Tuning a minibinder against a helix-hairpin-helix protein

A tryptophan, followed directly by a proline and a glutamate, is the most distinctive residue of this site. Its broad indole ring belongs to a helix of the target, a helix-hairpin-helix domain-containing protein from a Planctomycetota bacterium. All structures and binding effects described here came from computation rather than measurement.

Target sequence: MVELDRAERKTARFEVDLNSADWPELVQLPQIGETLAKRIVESRRSQGAFRTHQDLLRVRGIGPKTLDLIRPHLRPLPEQGTLAQK

Starting binder, a 94-residue minibinder: SLRKELKKIADEFFEKGDYKEFRKKYAKLLKKVKKKFKKAIKKEKDPEKKQALQEMYNMAKMIASVLKNATDEELAKVVDKLLERMFFWIDALQ

Predicted structure:
Amino acid sequence: MVELDRAERKTARFEVDLNSADWPELVQLPQIGETLAKRIVESRRSQGAFRTHQDLLRVRGIGPKTLDLIRPHLRPLPEQGTLAQK
Amino acid sequence: SLRKELKKIADEFFEKGDYKEFRKKYAKLLKKVKKKFKKAIKKEKDPEKKQALQEMYNMAKMIASVLKNATDEELAKVVDKLLERMFFWIDALQ
Repeated sequence: MVELDRAERKTARFEVDLNSADWPELVQLPQIGETLAKRIVESRRSQGAFRTHQDLLRVRGIGPKTLDLIRPHLRPLPEQGTLAQK
Repeated sequence: SLRKELKKIADEFFEKGDYKEFRKKYAKLLKKVKKKFKKAIKKEKDPEKKQALQEMYNMAKMIASVLKNATDEELAKVVDKLLERMFFWIDALQ
């Protein structure tokens, strides 16, 4: 669930909330440095919340390969409809 | 040990709330962990394991800017994640 953070368990996994994370939290994603992290924050402020993880492709510097690498670390987005966005 | 050093960093931060000391000590430990990743990468023969180590090394390099450029308020939101990540990296190195 997007509102519950169960990632504190001993699994050593973390999940990043794409729509609420500040840029330092986003830097913890693979291949995401300060510049891209700030672009992600700016994109959601100017173009609206990310409705699916694939919406990250609208951010300059994030391509399909980068998205595939970071997706396992992203908290699932609310509503199934956001995952159906093409 | 690196794990004991990290635990001390965490305990001191949660007791005193000193962001300057946290940044300083975490960054110093991060340098040690990055050096160990470089050594492990050189020794690793399995291409998949070598790639995973390289990705962890690259992530460790990018965290330096968080310690340097985030405000105390921004850093506070990620301290738990930074500690968890470093524990994971130390365990992955042995």

The starting binder used its third and fourth helices and the loop between them. Its Val66, Asn69 and Ala70 gathered around target Trp23, with Asn69 also hydrogen bonding to target Glu34. Binder Val78 lay against target Pro24 and Glu25, and binder Lys77 formed a salt bridge with target Asp22. Each variant was compared with the reference, the best design up to that point. All mutations were in the binder, and because they came in groups, none could be judged alone.

Ala70→Met/Glu84→Gln was predicted to destabilize the complex. Ala70 had rested on target Trp23, while Glu84 only grazed target Arg13. The variant could not be placed with confidence, so its contacts were unknown, but methionine may have been too long for the space beside the indole.

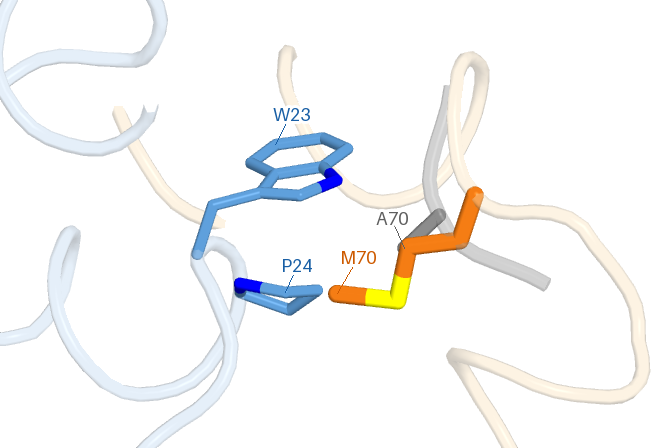
Ala70→Met beside target Trp23 and Pro24, with the old side chain gray, the new one orange and target residues blue. These views use one predicted model apiece and draw its polar contacts as dashes; the text goes by what most predictions agree on, which may be fewer bonds.

Ser65→Tyr/Val66→Tyr/Leu82→Asn came out behind in the prediction, again without a reliable pose. Val66 had fitted against target Trp23, Pro24 and Val27, whereas Ser65 and Leu82 were peripheral. Neighboring tyrosines could have crowded this nonpolar patch.

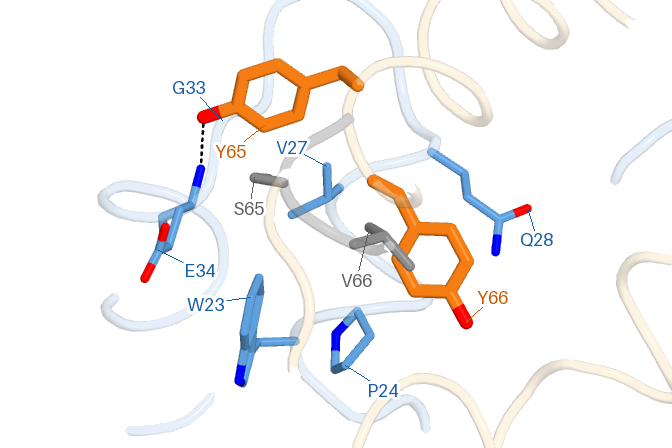
Ser65→Tyr and Val66→Tyr with target Trp23, Pro24, Val27, Gln28, Gly33 and Glu34.

With Val66→Thr/Glu84→His, predicted affinity fell and the binding mode was uncertain. Threonine has nearly the shape of valine but trades a methyl for a hydroxyl, which is costly to bury against nonpolar groups such as target Pro24 and Val27. The loss of Glu84, shared with the first variant, could also have mattered.

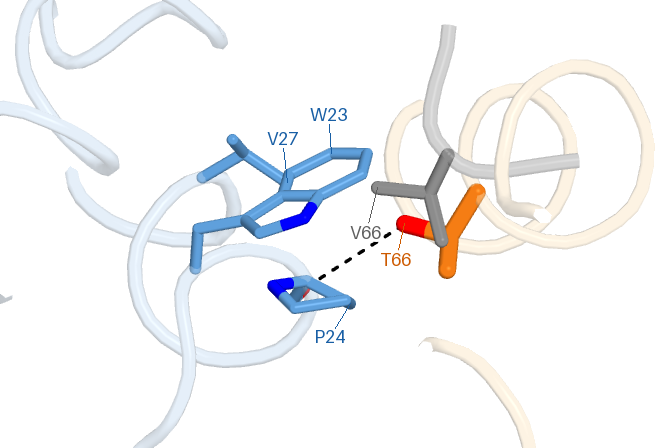
Val66→Thr with target Trp23, Pro24 and Val27.

Glu74→Met/Val78→Ile was predicted to be deleterious. Glu74 had brushed target Asp22, Trp23 and Pro24, and Val78 had lain on Pro24 and Glu25. No dependable pose emerged, and the old contacts did not explain the loss.

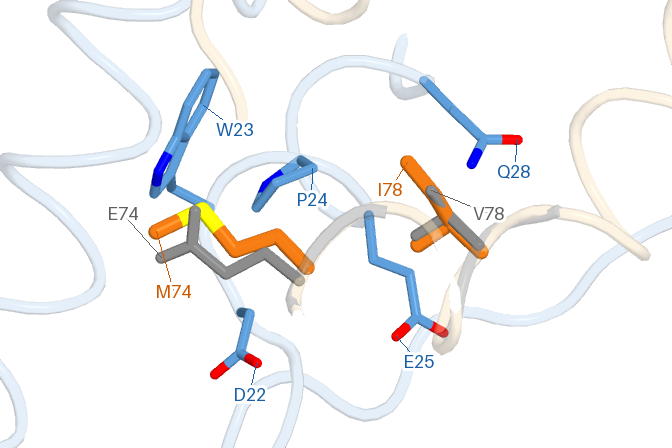
Glu74→Met and Val78→Ile, laid onto the reference pose, with target Asp22, Trp23, Pro24, Glu25 and Gln28.

Met62→Ala/Phe88→Leu was predicted to stabilize the complex and became the reference. On helix 3, Met62 had reached target Gln31, Ile32 and Gly33, whereas the alanine sat against Val27. On helix 4, Phe88 had lacked a steady partner, but the leucine met target Lys10, whose long aliphatic stem can serve as a packing surface. Binder Glu55 replaced Met59 against target Pro30 and hydrogen bonded to the Gln31 backbone. Smaller side chains may have let the helices settle more comfortably.

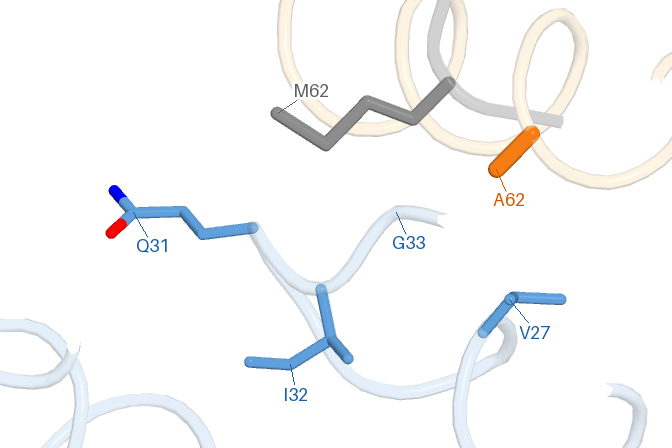
Met62→Ala with target Val27, Gln31, Ile32 and Gly33.

Gln51→Ala/Met59→Asn/Ala92→Thr was predicted to be neutral and was not kept. Asn59 preserved the methionine's contact with target Gln28 and added a hydrogen bond to the Val27 backbone. Thr92 lost the alanine's contact with target Glu3, and position 51 stayed clear of the target. Gain and loss may have canceled.

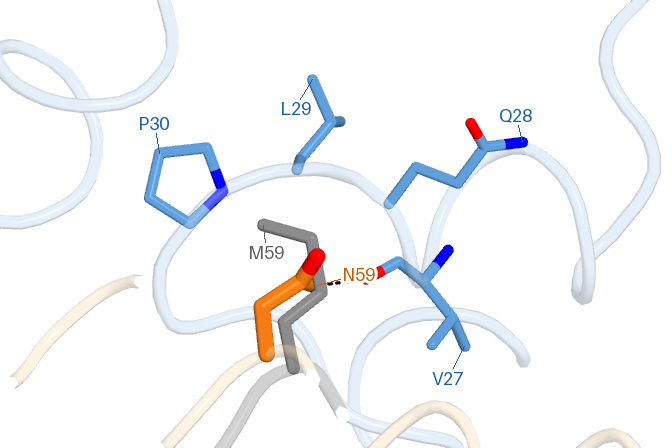
Met59→Asn with target Val27, Gln28, Leu29 and Pro30.

Leu53→Gly/Arg85→Lys left predicted affinity about level, so the reference stood. Glycine gave up most of the leucine's packing on target Leu4, and position 85 moved from target Phe14 to Thr11, hydrogen bonding to its backbone. The binder shifted, losing its Glu55 contacts but bringing its Ala40 and Glu44 onto Leu4, which perhaps compensated.

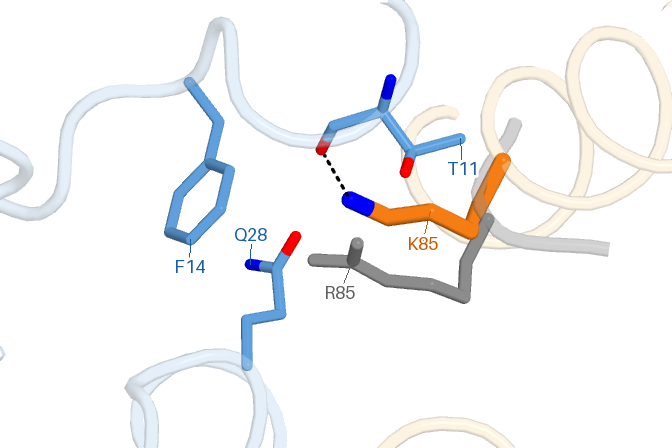
Arg85→Lys with target Thr11, Phe14 and Gln28.

For Ser65→Ala/Glu74→Trp/Leu88→Lys, predicted affinity fell sharply, and no trustworthy pose remained. In the reference, Ser65 hydrogen bonded to target Glu34, Glu74 lay on target Pro24, and Leu88 met target Lys10. Alanine cannot make that bond, tryptophan is far bulkier than glutamate, and a lysine might repel Lys10.

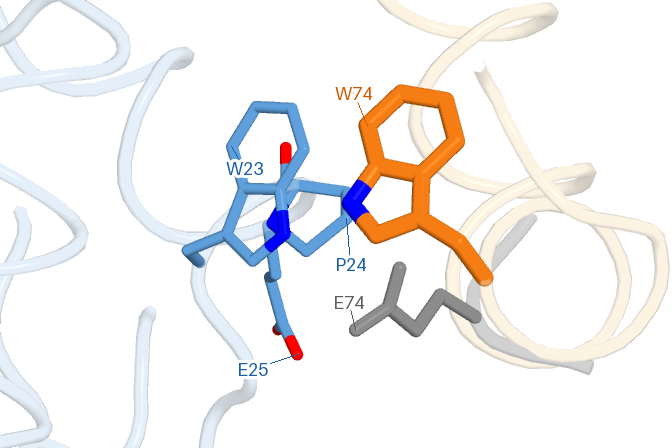
Glu74→Trp, laid onto the reference pose, with target Trp23, Pro24 and Glu25.

Asp91→Asn/Ala92→Val came out behind in the prediction. Removing the charge at 91 ended a salt bridge with target Arg6, and Val92 only skimmed target Leu4 where alanine had packed against Glu3. The binder also moved and lost its Glu55 contacts, apparently with too little in return.

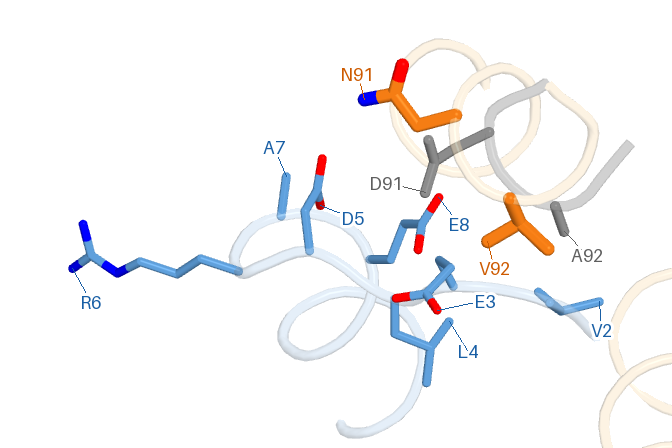
Asp91→Asn and Ala92→Val with the target stretch from Val2 to Glu8.

Asn69→Asp/Arg85→Leu/Leu88→Trp was predicted to destabilize the complex severely, leaving its geometry unresolved. Asn69 had touched target Trp23 and hydrogen bonded to Glu34; aspartate lacks the amide donor and would face a like charge. The variant also replaced the side chains that had met target Phe14 and Lys10, so the cause remained open.

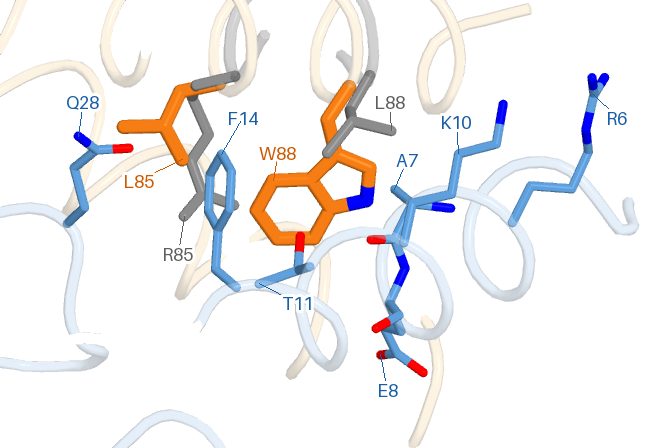
Arg85→Leu and Leu88→Trp, laid onto the reference pose, with target Arg6, Ala7, Glu8, Lys10, Thr11, Phe14 and Gln28.

Glu74→Leu/Leu82→His finished far behind in the prediction and had no convincing pose. Leu82 had made no steady target contact, while Glu74 had rested on target Pro24. A leucine might seem well suited to a proline ring, so these contacts offered little explanation.

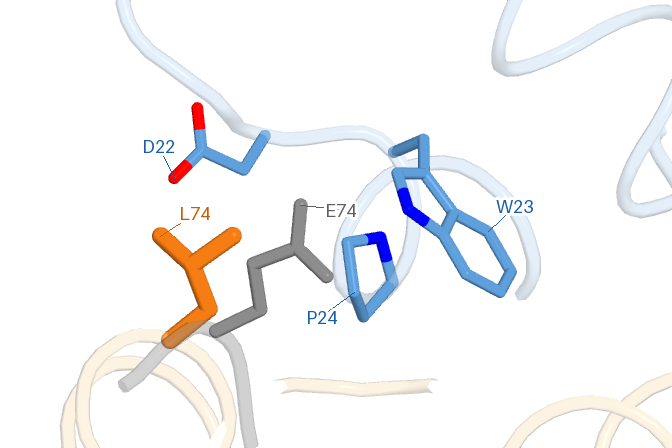
Glu74→Leu, laid onto the reference pose, with target Asp22, Trp23 and Pro24.

Met56→Trp/Glu74→Asp was predicted to be strongly deleterious, with the binder's position again in doubt. Met56 had packed against target Leu4, where a rigid indole may not have fitted. Aspartate kept the charge at 74 but shortened its reach toward target Pro24. Every replacement of Glu74 had accompanied a loss, hinting that both its length and its charge mattered.

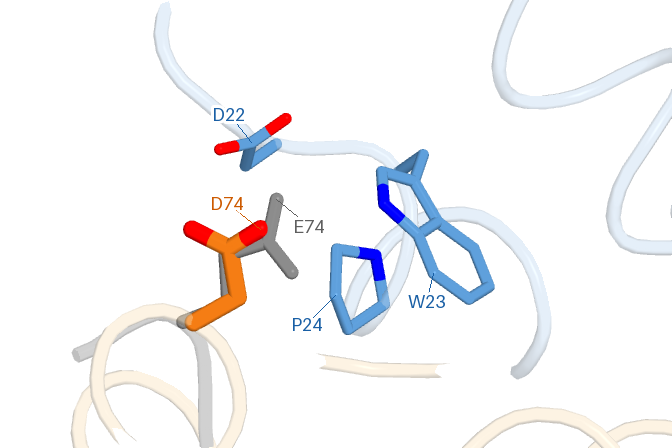
Glu74→Asp with target Asp22, Trp23 and Pro24.

Predicted affinity fell with Glu55→Phe/Glu84→Arg. Phenylalanine could not make the glutamate's hydrogen bond to the target Gln31 backbone, and it left Pro30 for a glancing contact with target Leu69. In the shifted pose, binder Arg84 reached target Phe14 and binder Arg85 hydrogen bonded to target Gln28, but these gains seemed insufficient.

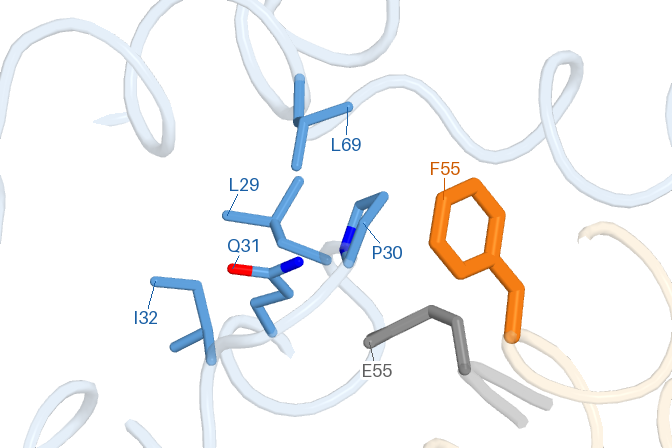
Glu55→Phe with target Leu29, Pro30, Gln31, Ile32 and Leu69.

Ala70→Gly/Lys81→Ala/Leu82→Ile was predicted to destabilize the complex. Glycine, with no methyl group, hardly reached target Trp23. Ala81 lost the lysine's salt bridge with target Glu25 and most of its contact with Gln28, while position 82 remained uninvolved. Binder Glu74 gained packing on Trp23 but approached the like charge of target Asp22, and binder Glu55 and Val66 lost contacts. Thinner packing and poorer charge pairing probably both contributed.

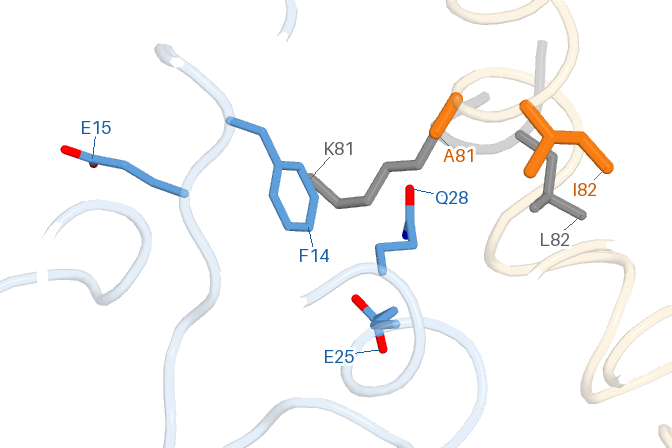
Lys81→Ala and Leu82→Ile with target Phe14, Glu15, Glu25 and Gln28.

Ala70→Ile/Leu88→Ile brought a steep fall in predicted affinity and no credible pose. Isoleucine branches next to the backbone, which could have hindered the fit against target Trp23 at 70 or Lys10 at 88. Together with the methionine and glycine variants, this suggested that a methyl group was about the size position 70 needed.

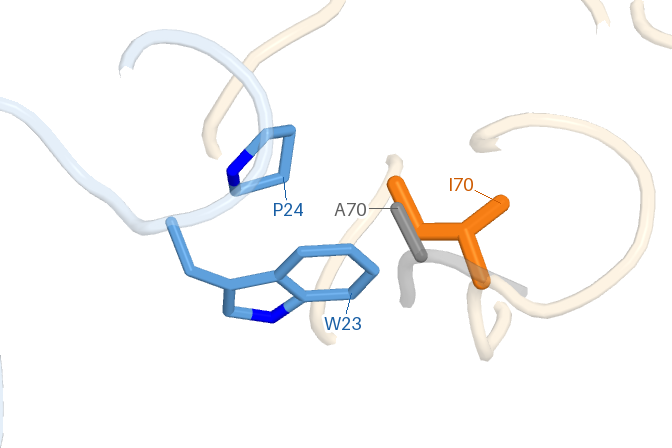
Ala70→Ile with target Trp23 and Pro24.

Glu55→Thr/Met56→Ile/Val78→Tyr came out far ahead in the prediction and became the reference. Tyr78 kept the valine's contacts with target Pro24 and Glu25 and extended to Asp22, adding packing and a hydrogen bond. Its ring and hydroxyl suit a proline flanked by acids. The pose shifted, with position 55 leaving target Pro30 and Gln31 for Glu8, and position 56 leaving Leu4 for Ala7 and Glu8. Binder Ala52 also reached Glu8, and binder Met59 met target Thr11 and Phe14. This broader contact with the target's first helix, together with the tyrosine, plausibly outweighed the loss of binder Val66's contact with target Val27 and binder Lys81's salt bridge.

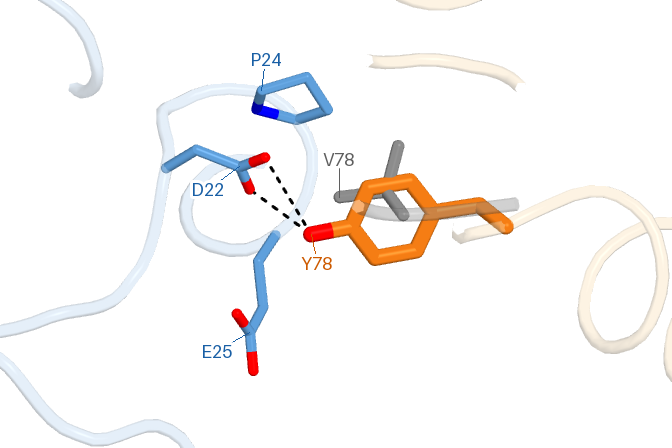
Val78→Tyr with target Asp22, Pro24 and Glu25.

That variant was the best overall, with a confidently modelled interface and a predicted affinity far above that of the start. It carried Glu55→Thr/Met56→Ile/Met62→Ala/Val78→Tyr/Phe88→Leu.

Final binder: SLRKELKKIADEFFEKGDYKEFRKKYAKLLKKVKKKFKKAIKKEKDPEKKQALQTIYNMAKAIASVLKNATDEELAKYVDKLLERMFLWIDALQ

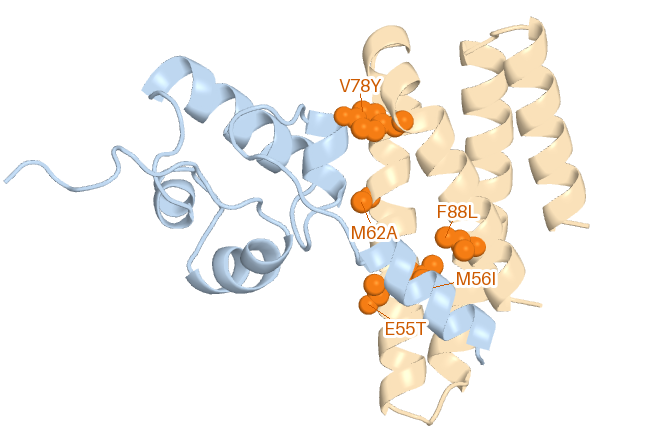
The whole final complex, with the target pale blue, the binder pale orange and side chains that differ from the start as orange spheres.

The predictions favor a binder that covers two patches of this target. Around target Trp23 and Pro24, they favor compact nonpolar side chains, Val66 and Ala70, with the Asn69 amide bonding to target Glu34. Target Asp22 is well served by a positive charge at binder position 77 and a hydrogen-bonding aromatic at 78. Along the target stretch from Leu4 to Phe14, they favor small or aliphatic residues at 52, 53, 55, 56, 59, 88 and 92, with binder Trp89 hydrogen bonding to target Thr11. Binder Arg85 bonds to target Gln28 nearby, and alanine suffices at 62.

With the caution that no mutation was tested alone, the predictions argue against bulk or polarity at 66, resizing Ala70, an acid at 69, replacing Glu74, and aromatic, charged or beta-branched residues at 88.